Antibody Fv variants against a bacterial cytoplasmic protein

The target is a bacterial cytoplasmic protein: MENNQQHLLEKLANTKMPYGKYKGKYLIDLPEHYIVWYHNKGFPSGKFGEMLHLVYEIQLNGLEGLVRKLRE

The starting Fv, with its heavy chain (HC) and light chain (LC) each numbered sequentially: VH: EVQLVESGGGLVQPGGSLRLSCAASGFTFSDYIMNWVRQAPGKGLEWVGQILSKNYGYTTHYAESVKGRFTISRDDSKNSLYLQMNSLKTEDTAVYYCARRGEKYGGLDYWGQGTTVTVSS VL: DIVMTQTPLSLSVTPGQPASISCKSSQSVLLYGLLNMFNWVLQKPGQSPQRLIYEALNDFSGVPDRFSGSGSGTDFTLKISRVEAEDVGVYYCMQSYNGYTFGQGTKLEIK

A model of the two together, with the target as the first chain:
Amino acid sequence: MENNQQHLLEKLANTKMPYGKYKGKYLIDLPEHYIVWYHNKGFPSGKFGEMLHLVYEIQLNGLEGLVRKLRE
Amino acid sequence: EVQLVESGGGLVQPGGSLRLSCAASGFTFSDYIMNWVRQAPGKGLEWVGQILSKNYGYTTHYAESVKGRFTISRDDSKNSLYLQMNSLKTEDTAVYYCARRGEKYGGLDYWGQGTTVTVSS
Amino acid sequence: DIVMTQTPLSLSVTPGQPASISCKSSQSVLLYGLLNMFNWVLQKPGQSPQRLIYEALNDFSGVPDRFSGSGSGTDFTLKISRVEAEDVGVYYCMQSYNGYTFGQGTKLEIK
């Protein structure tokens, strides 16, 4: 439960956008307006979508710094 | 040097209206979620509401005790936060603080000095 | 609403002695199993509130080392190892998990 969330957060910290305009950019560093757009249209299913949803919540709460500290 | 300065407090009768302002400086105002918190005389702190930043569409949230009566707005070009208070009640008597939401753990990292609202017959 | 319950509501402490304040939330404020959305706030006499401690971390500039926070989920503690005269005021716990809710406050006085 909490351990699974921590592993997801650690994976998120080291994941880069695999396609599109922001390809290669760390997910946590994606522009807020882009993440808000995903939130409004719906996040993709699967682990990638879960990570984007987590980015939304982290950005809303101003917690990007904690995620960046998990970067390898 | 982050500064928040509230103004617009005063004496008002029950049922009346009052508009509070908060002037912000020392940071990029449009990037921050802003809050109103109040403190009745001799009492503890009570959250009034918040307004999200520009990127989050300026969405507002309110404590149940003020919902429908109070409206939070902001003008990023003027670095200003506002609280419109309508249908005021004696229990709204308090010092009103504006407070900035910080980046860590959602806490309120900077507070103004407050402005006093007294609702009395 | 998440209710924050502080104990004690009042402390009278001899200078140099320790103090401890407890705060319990009615539900967990541990976001994603990792991030405690919890803060301590101090209001000194005649002043506006100021942020004191978030989580167990004491690294914020301007907060003396004698202050430490601990706890997770629903149970949180603020400790002052050696109370000084400048520490007088009302201490509030605060959750930021869903909206904001403050504890009732703990008034710290010097005996």

All structures and changes in binding here are computed predictions, and none has been checked by experiment.

HC Y56, in CDR-H2, rests against target E32, V36, Y56 and L60 and hydrogen-bonds to the L60 backbone. If HC Y56->I were made, would you call the result a stronger or weaker binder? Weaker, by prediction, so the starting design remains the parent, the best design so far on which each step builds. The variant cannot be placed reliably on the target. Isoleucine probably lacks the reach of the ring, and it has no hydroxyl to offer.

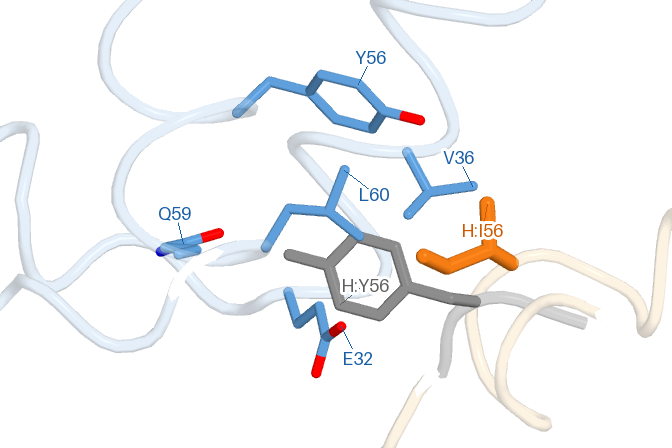
HC Y56->I, with the old side chain in gray, the new one in orange, and target E32, V36, Y56, Q59 and L60 in blue. Dashes in these pictures mark polar contacts in a single prediction; the text follows the consensus of the predictions, so the two can differ.

HC E103, in CDR-H3, grazes target N61, G62 and L63, while LC L35, in CDR-L1, leans on target L63 and L66. If the HC E103->N + LC L35->F variant were made, would it lose grip on the target? No, its predicted grip tightens, and both edits enter the parent. HC N103 only brushes target G62 and L63, while LC F35 keeps the leucine's contacts and adds target V67. The larger ring may cover this hydrophobic patch better, and removing a charge may also help, but the step does not separate the two.

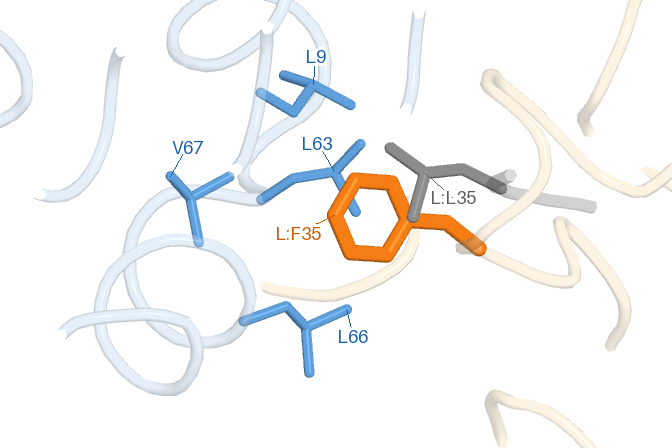
LC L35->F beside target L9, L63, L66 and V67.

HC I33, in CDR-H1, just reaches target L60. What is your call on HC I33->H: keep, cut, or indifferent? Indifferent; predicted binding is about flat, and the parent stays. The histidine sits more fully against target L60, but HC R101 loses its packing against target N61. The gain and the loss may cancel.

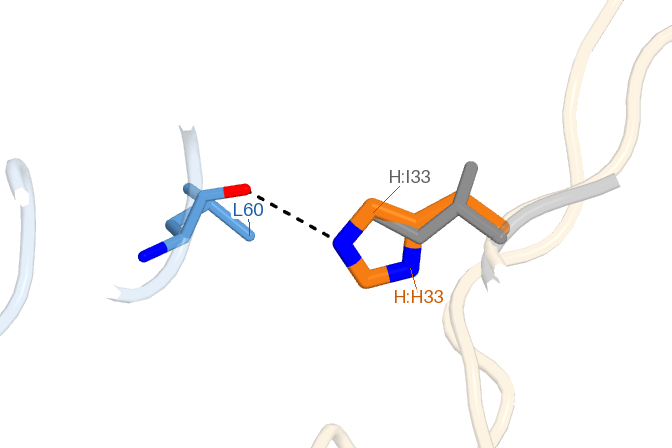
HC I33->H beside target L60.

LC L34, in CDR-L1, lies against target Q6 and L9, while LC E55, in CDR-L2, has no lasting contact. Would LC L34->V + LC E55->K give a stronger or weaker binder? Weaker, as computed, and neither edit is kept. LC V34 only skims target Q6 and L9, LC K55 finds no steady partner, and HC R101 no longer rests on target N61. Valine may be too short here, though the charge reversal could share the blame.

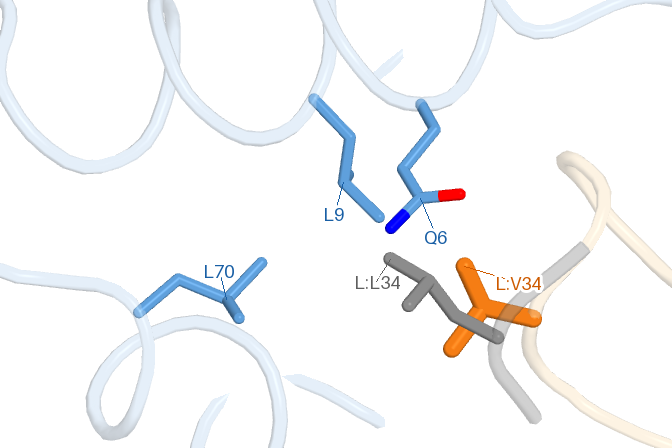
LC L34->V with target Q6, L9 and L70.

HC Y105, in CDR-H3, leans on target L66. Would the HC Y105->D variant lose grip? No, its modelled grip tightens greatly, and it becomes the parent. HC D105 still meets target L66, and the backbones of HC K104 and D105 now hydrogen-bond to the backbone of target G62. HC N55 also settles against target E32 and H33, although LC F35 loses target L63 and LC M37 loses target N61. Since the new bonds use main-chain atoms, aspartate probably helps by favoring a loop shape that fits the target.

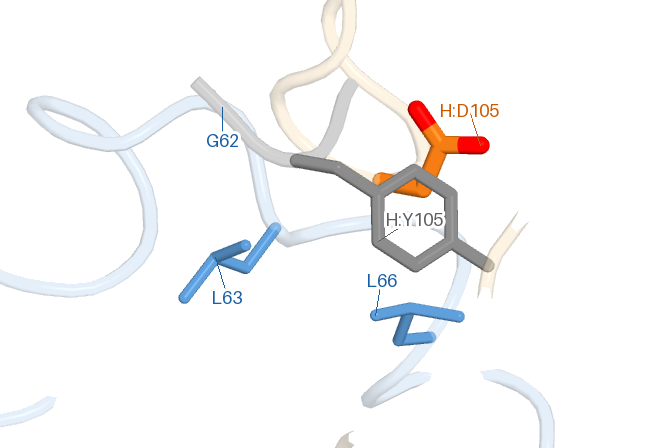
HC Y105->D with target G62, L63 and L66.

HC R101, in CDR-H3, hydrogen-bonds to the backbone of target L60 and lies along target N61. Keep, cut, or indifferent on HC R101->K? Cut; predicted binding worsens sharply. Lysine still meets target N61 but misses the L60 bond, and HC K104 loses its backbone bond and packing with target G65. Positive charge alone seems insufficient without the reach and hydrogen-bonding geometry of arginine's guanidinium group.

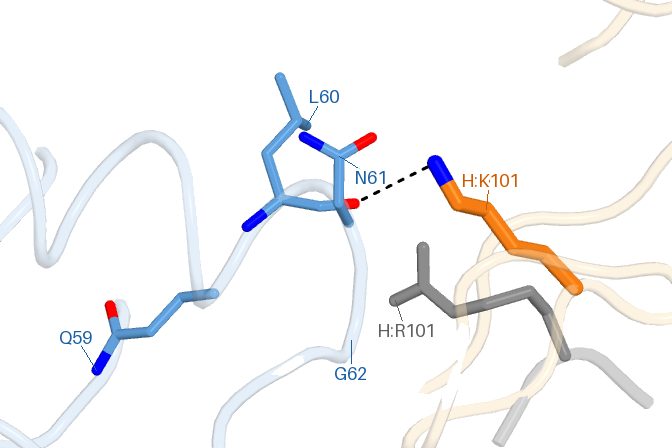
HC R101->K with target Q59, L60, N61 and G62.

The parent's HC R101 thus still holds target L60 and N61. If HC R101->H were made, would the binder be stronger or weaker? Much weaker, by prediction. Histidine touches target N61 and bonds to its backbone instead of that of L60. Backbone bonds vanish from HC K104 to target G65 and from HC D105 and G106 to target G62, suggesting that the shorter side chain leaves the rest of the loop out of register.

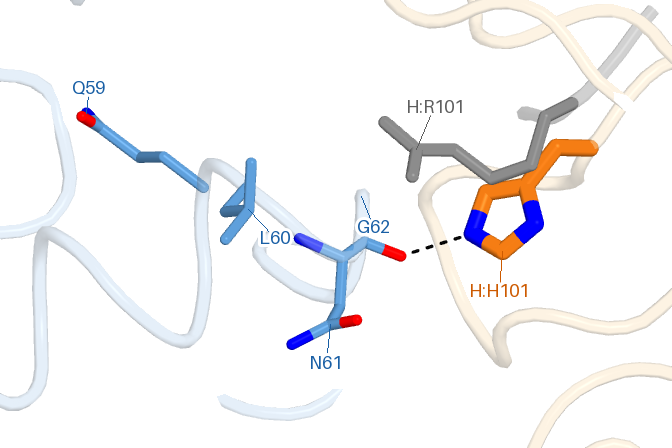
HC R101->H near target Q59, L60, N61 and G62.

LC M37, in CDR-L1, touches target L63, close to where HC R101 meets target L60 and N61. Would HC R101->N + LC M37->Y lose grip? Yes, its computed grip loosens greatly. No dependable bound arrangement emerges, so new contacts cannot be described. Losing the arginine's bond and crowding in a rigid ring are both plausible causes.

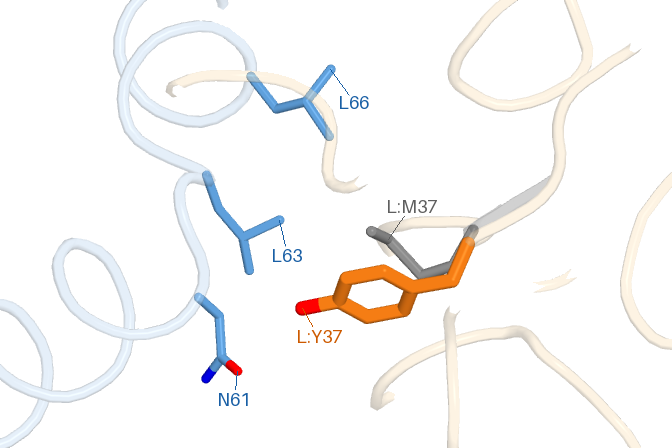
LC M37->Y, with the variant laid onto the parent's pose, near target N61, L63 and L66.

HC G102 brushes target G62, next to the hold of HC R101 on target L60 and N61. What is your call on HC R101->Q + HC G102->L: keep, cut, or indifferent? Cut; binding is expected to be far worse. This variant's position on the target is also uncertain. Glutamine may fall short of the arginine's partner, and leucine may strain a turn that glycine allows, but neither effect is isolated.

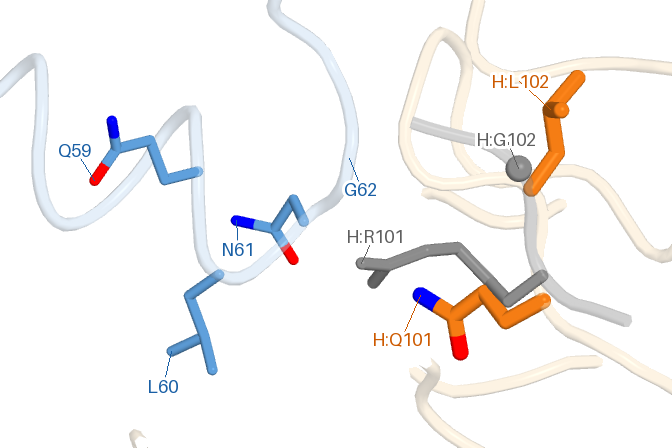
HC R101->Q + HC G102->L with target Q59, L60, N61 and G62.

Would HC R101->N alone, replacing the arginine that engages target L60 and N61, make a stronger or weaker binder? Much weaker, as modelled. The asparagine has no stable contact with the target. HC Y56 trades target V36 and Y56 for Q59, HC N55 leaves target H33, and HC K104 forms a salt bridge with target E32. These new contacts apparently cannot replace the arginine, whose exchange for asparagine is costly even without LC M37->Y.

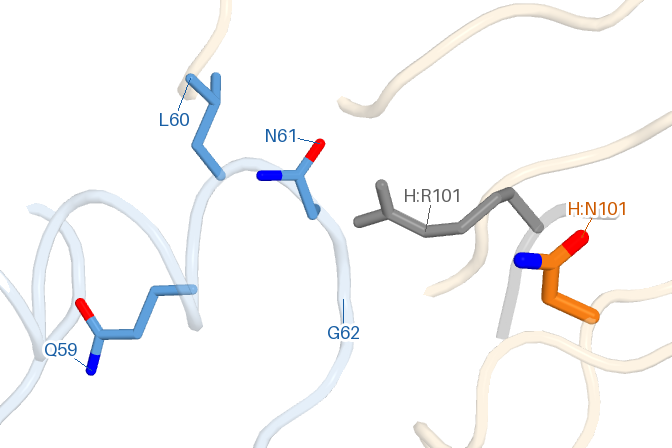
HC R101->N beside target Q59, L60, N61 and G62.

HC D109, in CDR-H3, makes no lasting contact with the target. Would the HC D109->M variant lose grip? Yes, its predicted grip loosens a great deal. Methionine finds no steady contact either. LC L34 gains target L9, while HC K104 loses its backbone bond to target G62. Direct contacts do not explain the result; the aspartate may support the loop's shape from its base.

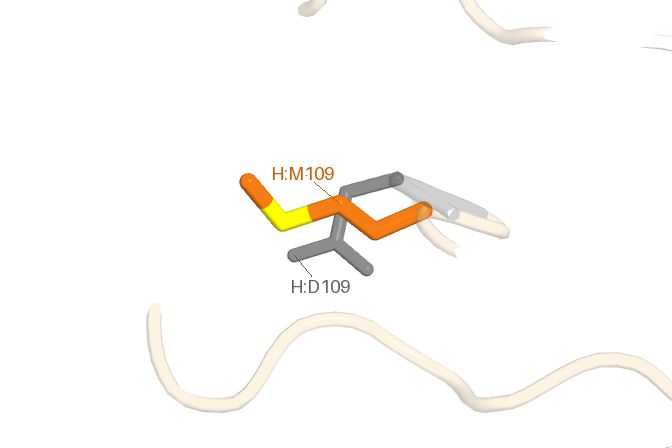
HC D109->M, with no target residue close enough to be drawn.

HC G102 grazes target G62, and HC N103 lightly skirts target G62 through G65. Keep, cut, or indifferent on HC G102->D + HC N103->K? Cut; computed binding falls steeply. Both new residues touch as lightly as the old ones, but HC R101 moves its bond from the backbone of target L60 to that of N61. HC N55 loses target H33 and HC Y56 loses target V36, despite gains at target Q59 and L66. Either edit might reshape the loop and displace the arginine.

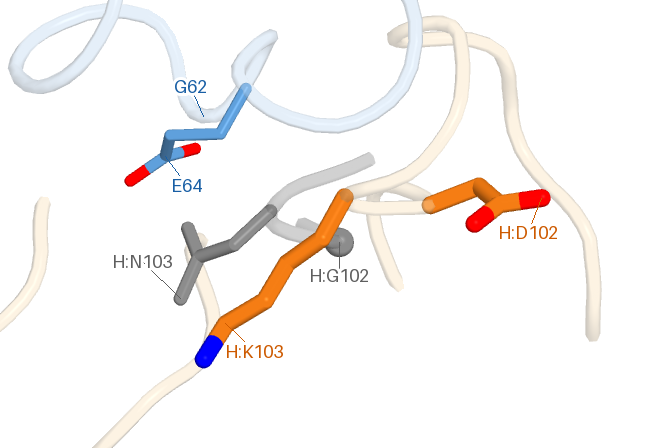
HC G102->D + HC N103->K with target G62 and E64.

HC Y56 now hydrogen-bonds to target E32 and the L60 backbone, and lies against target E32, V36, Y56 and L60. Would HC Y56->H give a stronger or weaker binder? Far weaker, by prediction. Histidine bonds to the backbone of target Q59 and touches Q59 and L60, giving up the other partners. HC R101 again switches from target L60 to N61, and a new salt bridge from LC E55 to target K69 does not compensate. Like isoleucine, the smaller ring probably cannot span this site.

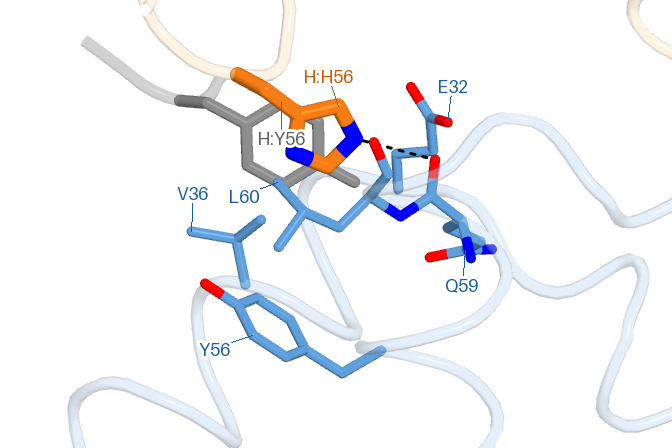
HC Y56->H among target E32, V36, Y56, Q59 and L60.

LC Y32, in CDR-L1, rests against target Q5, L9 and L54. If the LC Y32->R variant were made, would it lose grip? No, its predicted grip becomes much tighter, and it is the new parent. Arginine lies along target L54 and E57 and forms a salt bridge with E57, while LC L34 takes up target Q5, L9 and L54. HC Y56 loses target Y56, and LC E55 loses target L66. A long aliphatic stem with a positive tip likely suits a spot where a leucine neighbors a glutamate.

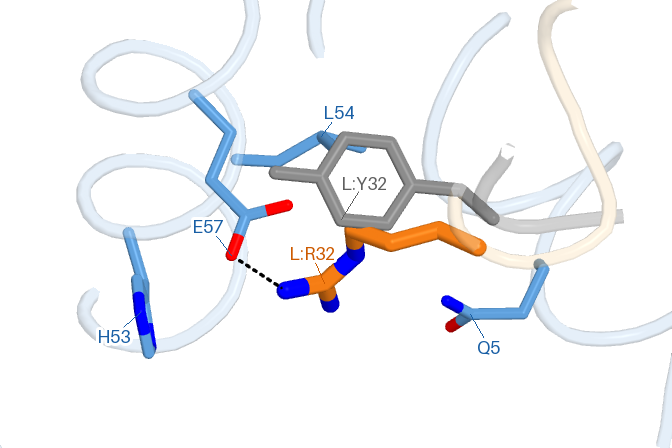
LC Y32->R, with the old binder laid onto the new pose, near target Q5, H53, L54 and E57.

LC F35 nestles among target L9, I58, L63 and V67. What is your call on LC F35->Y: keep, cut, or indifferent? Cut; modelled binding worsens greatly. The binder shifts, leaving the tyrosine against target L63 and L66. HC N55 loses its packing with target E32 and H33, as does HC R101 with target N61. This hydrophobic patch probably has neither room nor a polar partner for the added hydroxyl.

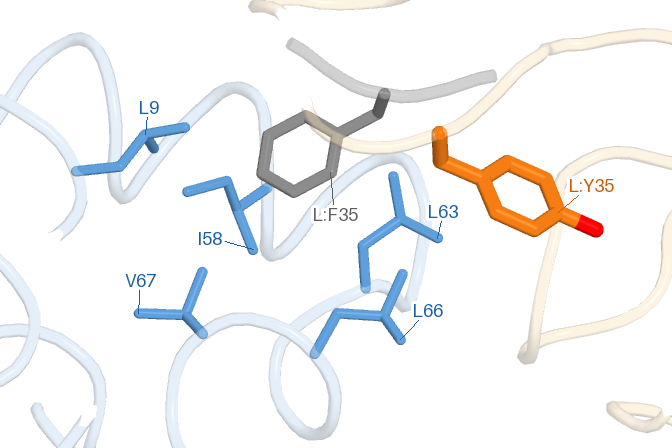
LC F35->Y among target L9, I58, L63, L66 and V67.

HC R101 bonds to the target L60 backbone and lies along N61 and G62, while HC D105 shares a backbone bond with target G62 and touches L66. Would HC R101->F + HC D105->Y bind more strongly or more weakly? More weakly, by prediction. HC F101 retains only target N61, whereas HC Y105 keeps the G62 bond and spreads over target G65, L66 and K69. HC N103 loses its backbone bonds to target E64 and G65, and LC F35 loses target V67. The added aromatic surface seems not to repay the lost bonds, though each edit's share is unknown.

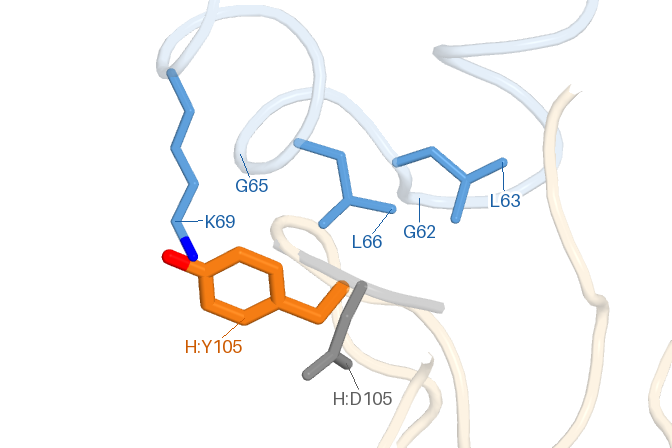
HC D105->Y with target G62, L63, G65, L66 and K69.

The parent keeps HC D105, bonded to target G62 and resting on L66. Would HC D105->T lose grip? Yes, its computed grip loosens. Threonine only grazes target G62, L63 and L66, and HC K104 loses its backbone bonds to target G65 and L66. Small size alone therefore seems insufficient; aspartate's charge or its lack of beta branching may matter to the loop.

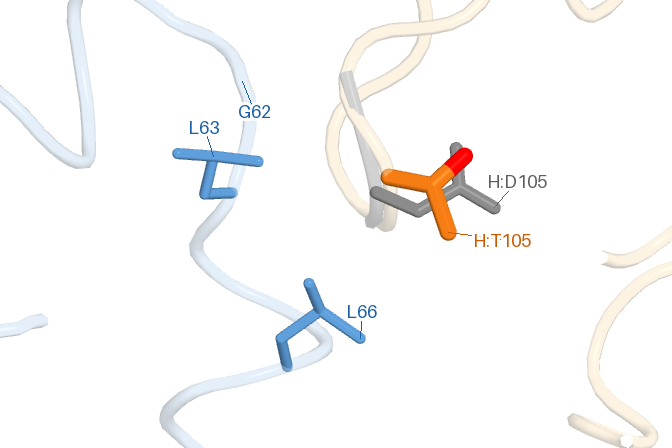
HC D105->T beside target G62, L63 and L66.

HC N103 pairs its backbone with those of target E64 and G65, while HC R101 engages target L60, N61 and G62. Keep, cut, or indifferent on HC R101->L + HC N103->E? Cut; predicted binding worsens. Leucine touches only target N61, and HC D105 loses its bond to target G62. HC E103 keeps the backbone bonds but brings its negative charge up against target E64. Both that repulsion and the missing L60 bond could contribute.

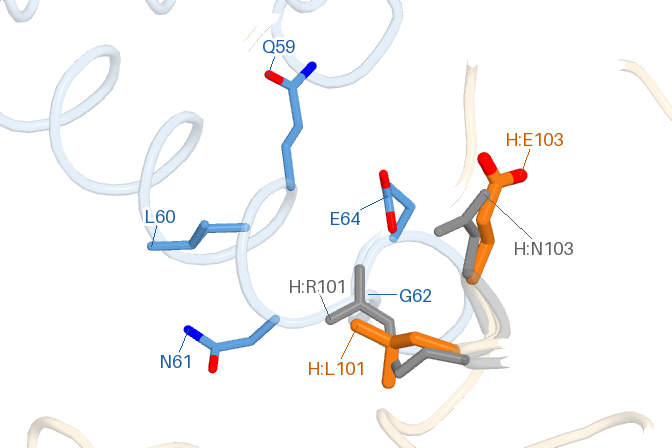
HC R101->L + HC N103->E with target Q59, L60, N61, G62 and E64.

Which design comes out best overall? It is the one carrying HC E103->N + HC Y105->D + LC Y32->R + LC L35->F. It is predicted to bind far better than the start, and its interface is modelled with confidence.

Its sequence is: VH: EVQLVESGGGLVQPGGSLRLSCAASGFTFSDYIMNWVRQAPGKGLEWVGQILSKNYGYTTHYAESVKGRFTISRDDSKNSLYLQMNSLKTEDTAVYYCARRGNKDGGLDYWGQGTTVTVSS VL: DIVMTQTPLSLSVTPGQPASISCKSSQSVLLRGLFNMFNWVLQKPGQSPQRLIYEALNDFSGVPDRFSGSGSGTDFTLKISRVEAEDVGVYYCMQSYNGYTFGQGTKLEIK

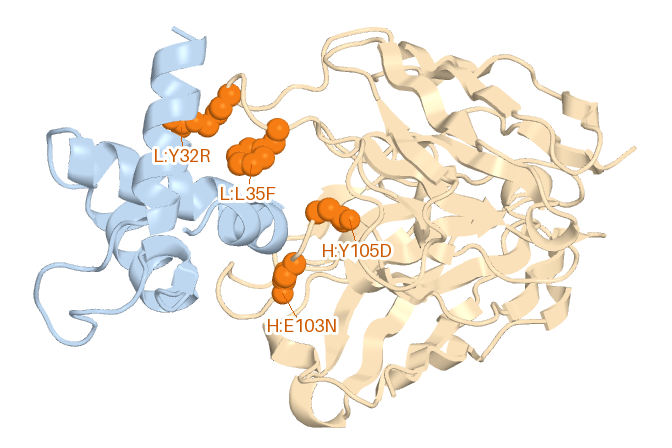
The whole final complex, with the target in pale blue, the binder in pale orange, and the side chains that differ from the start as orange spheres.

What does this target want from a binder? The predictions favor a CDR-H3 whose backbone, from HC N103 to G106, hydrogen-bonds to the backbone of target G62 and E64 through L66. They favor arginine at HC 101 to reach the target L60 backbone, and aspartate over tyrosine or threonine at HC 105. In CDR-H2, they favor tyrosine at HC 56 to span target E32, V36 and L60, with HC N55 alongside at target E32 and H33. On the light chain, they favor arginine at LC 32 for target E57 and a nonpolar ring at LC 35 for target L9, I58, L63 and V67. Leucine at LC 34, glycine at HC 102 and an uncharged residue at HC 103 also look preferable, though that evidence comes only from paired edits.

The predictions argue against replacing HC R101, even with lysine, against shrinking HC Y56, and against adding a hydroxyl to LC F35. They also favor keeping HC D109, which appears to matter despite having no steady contact with the target.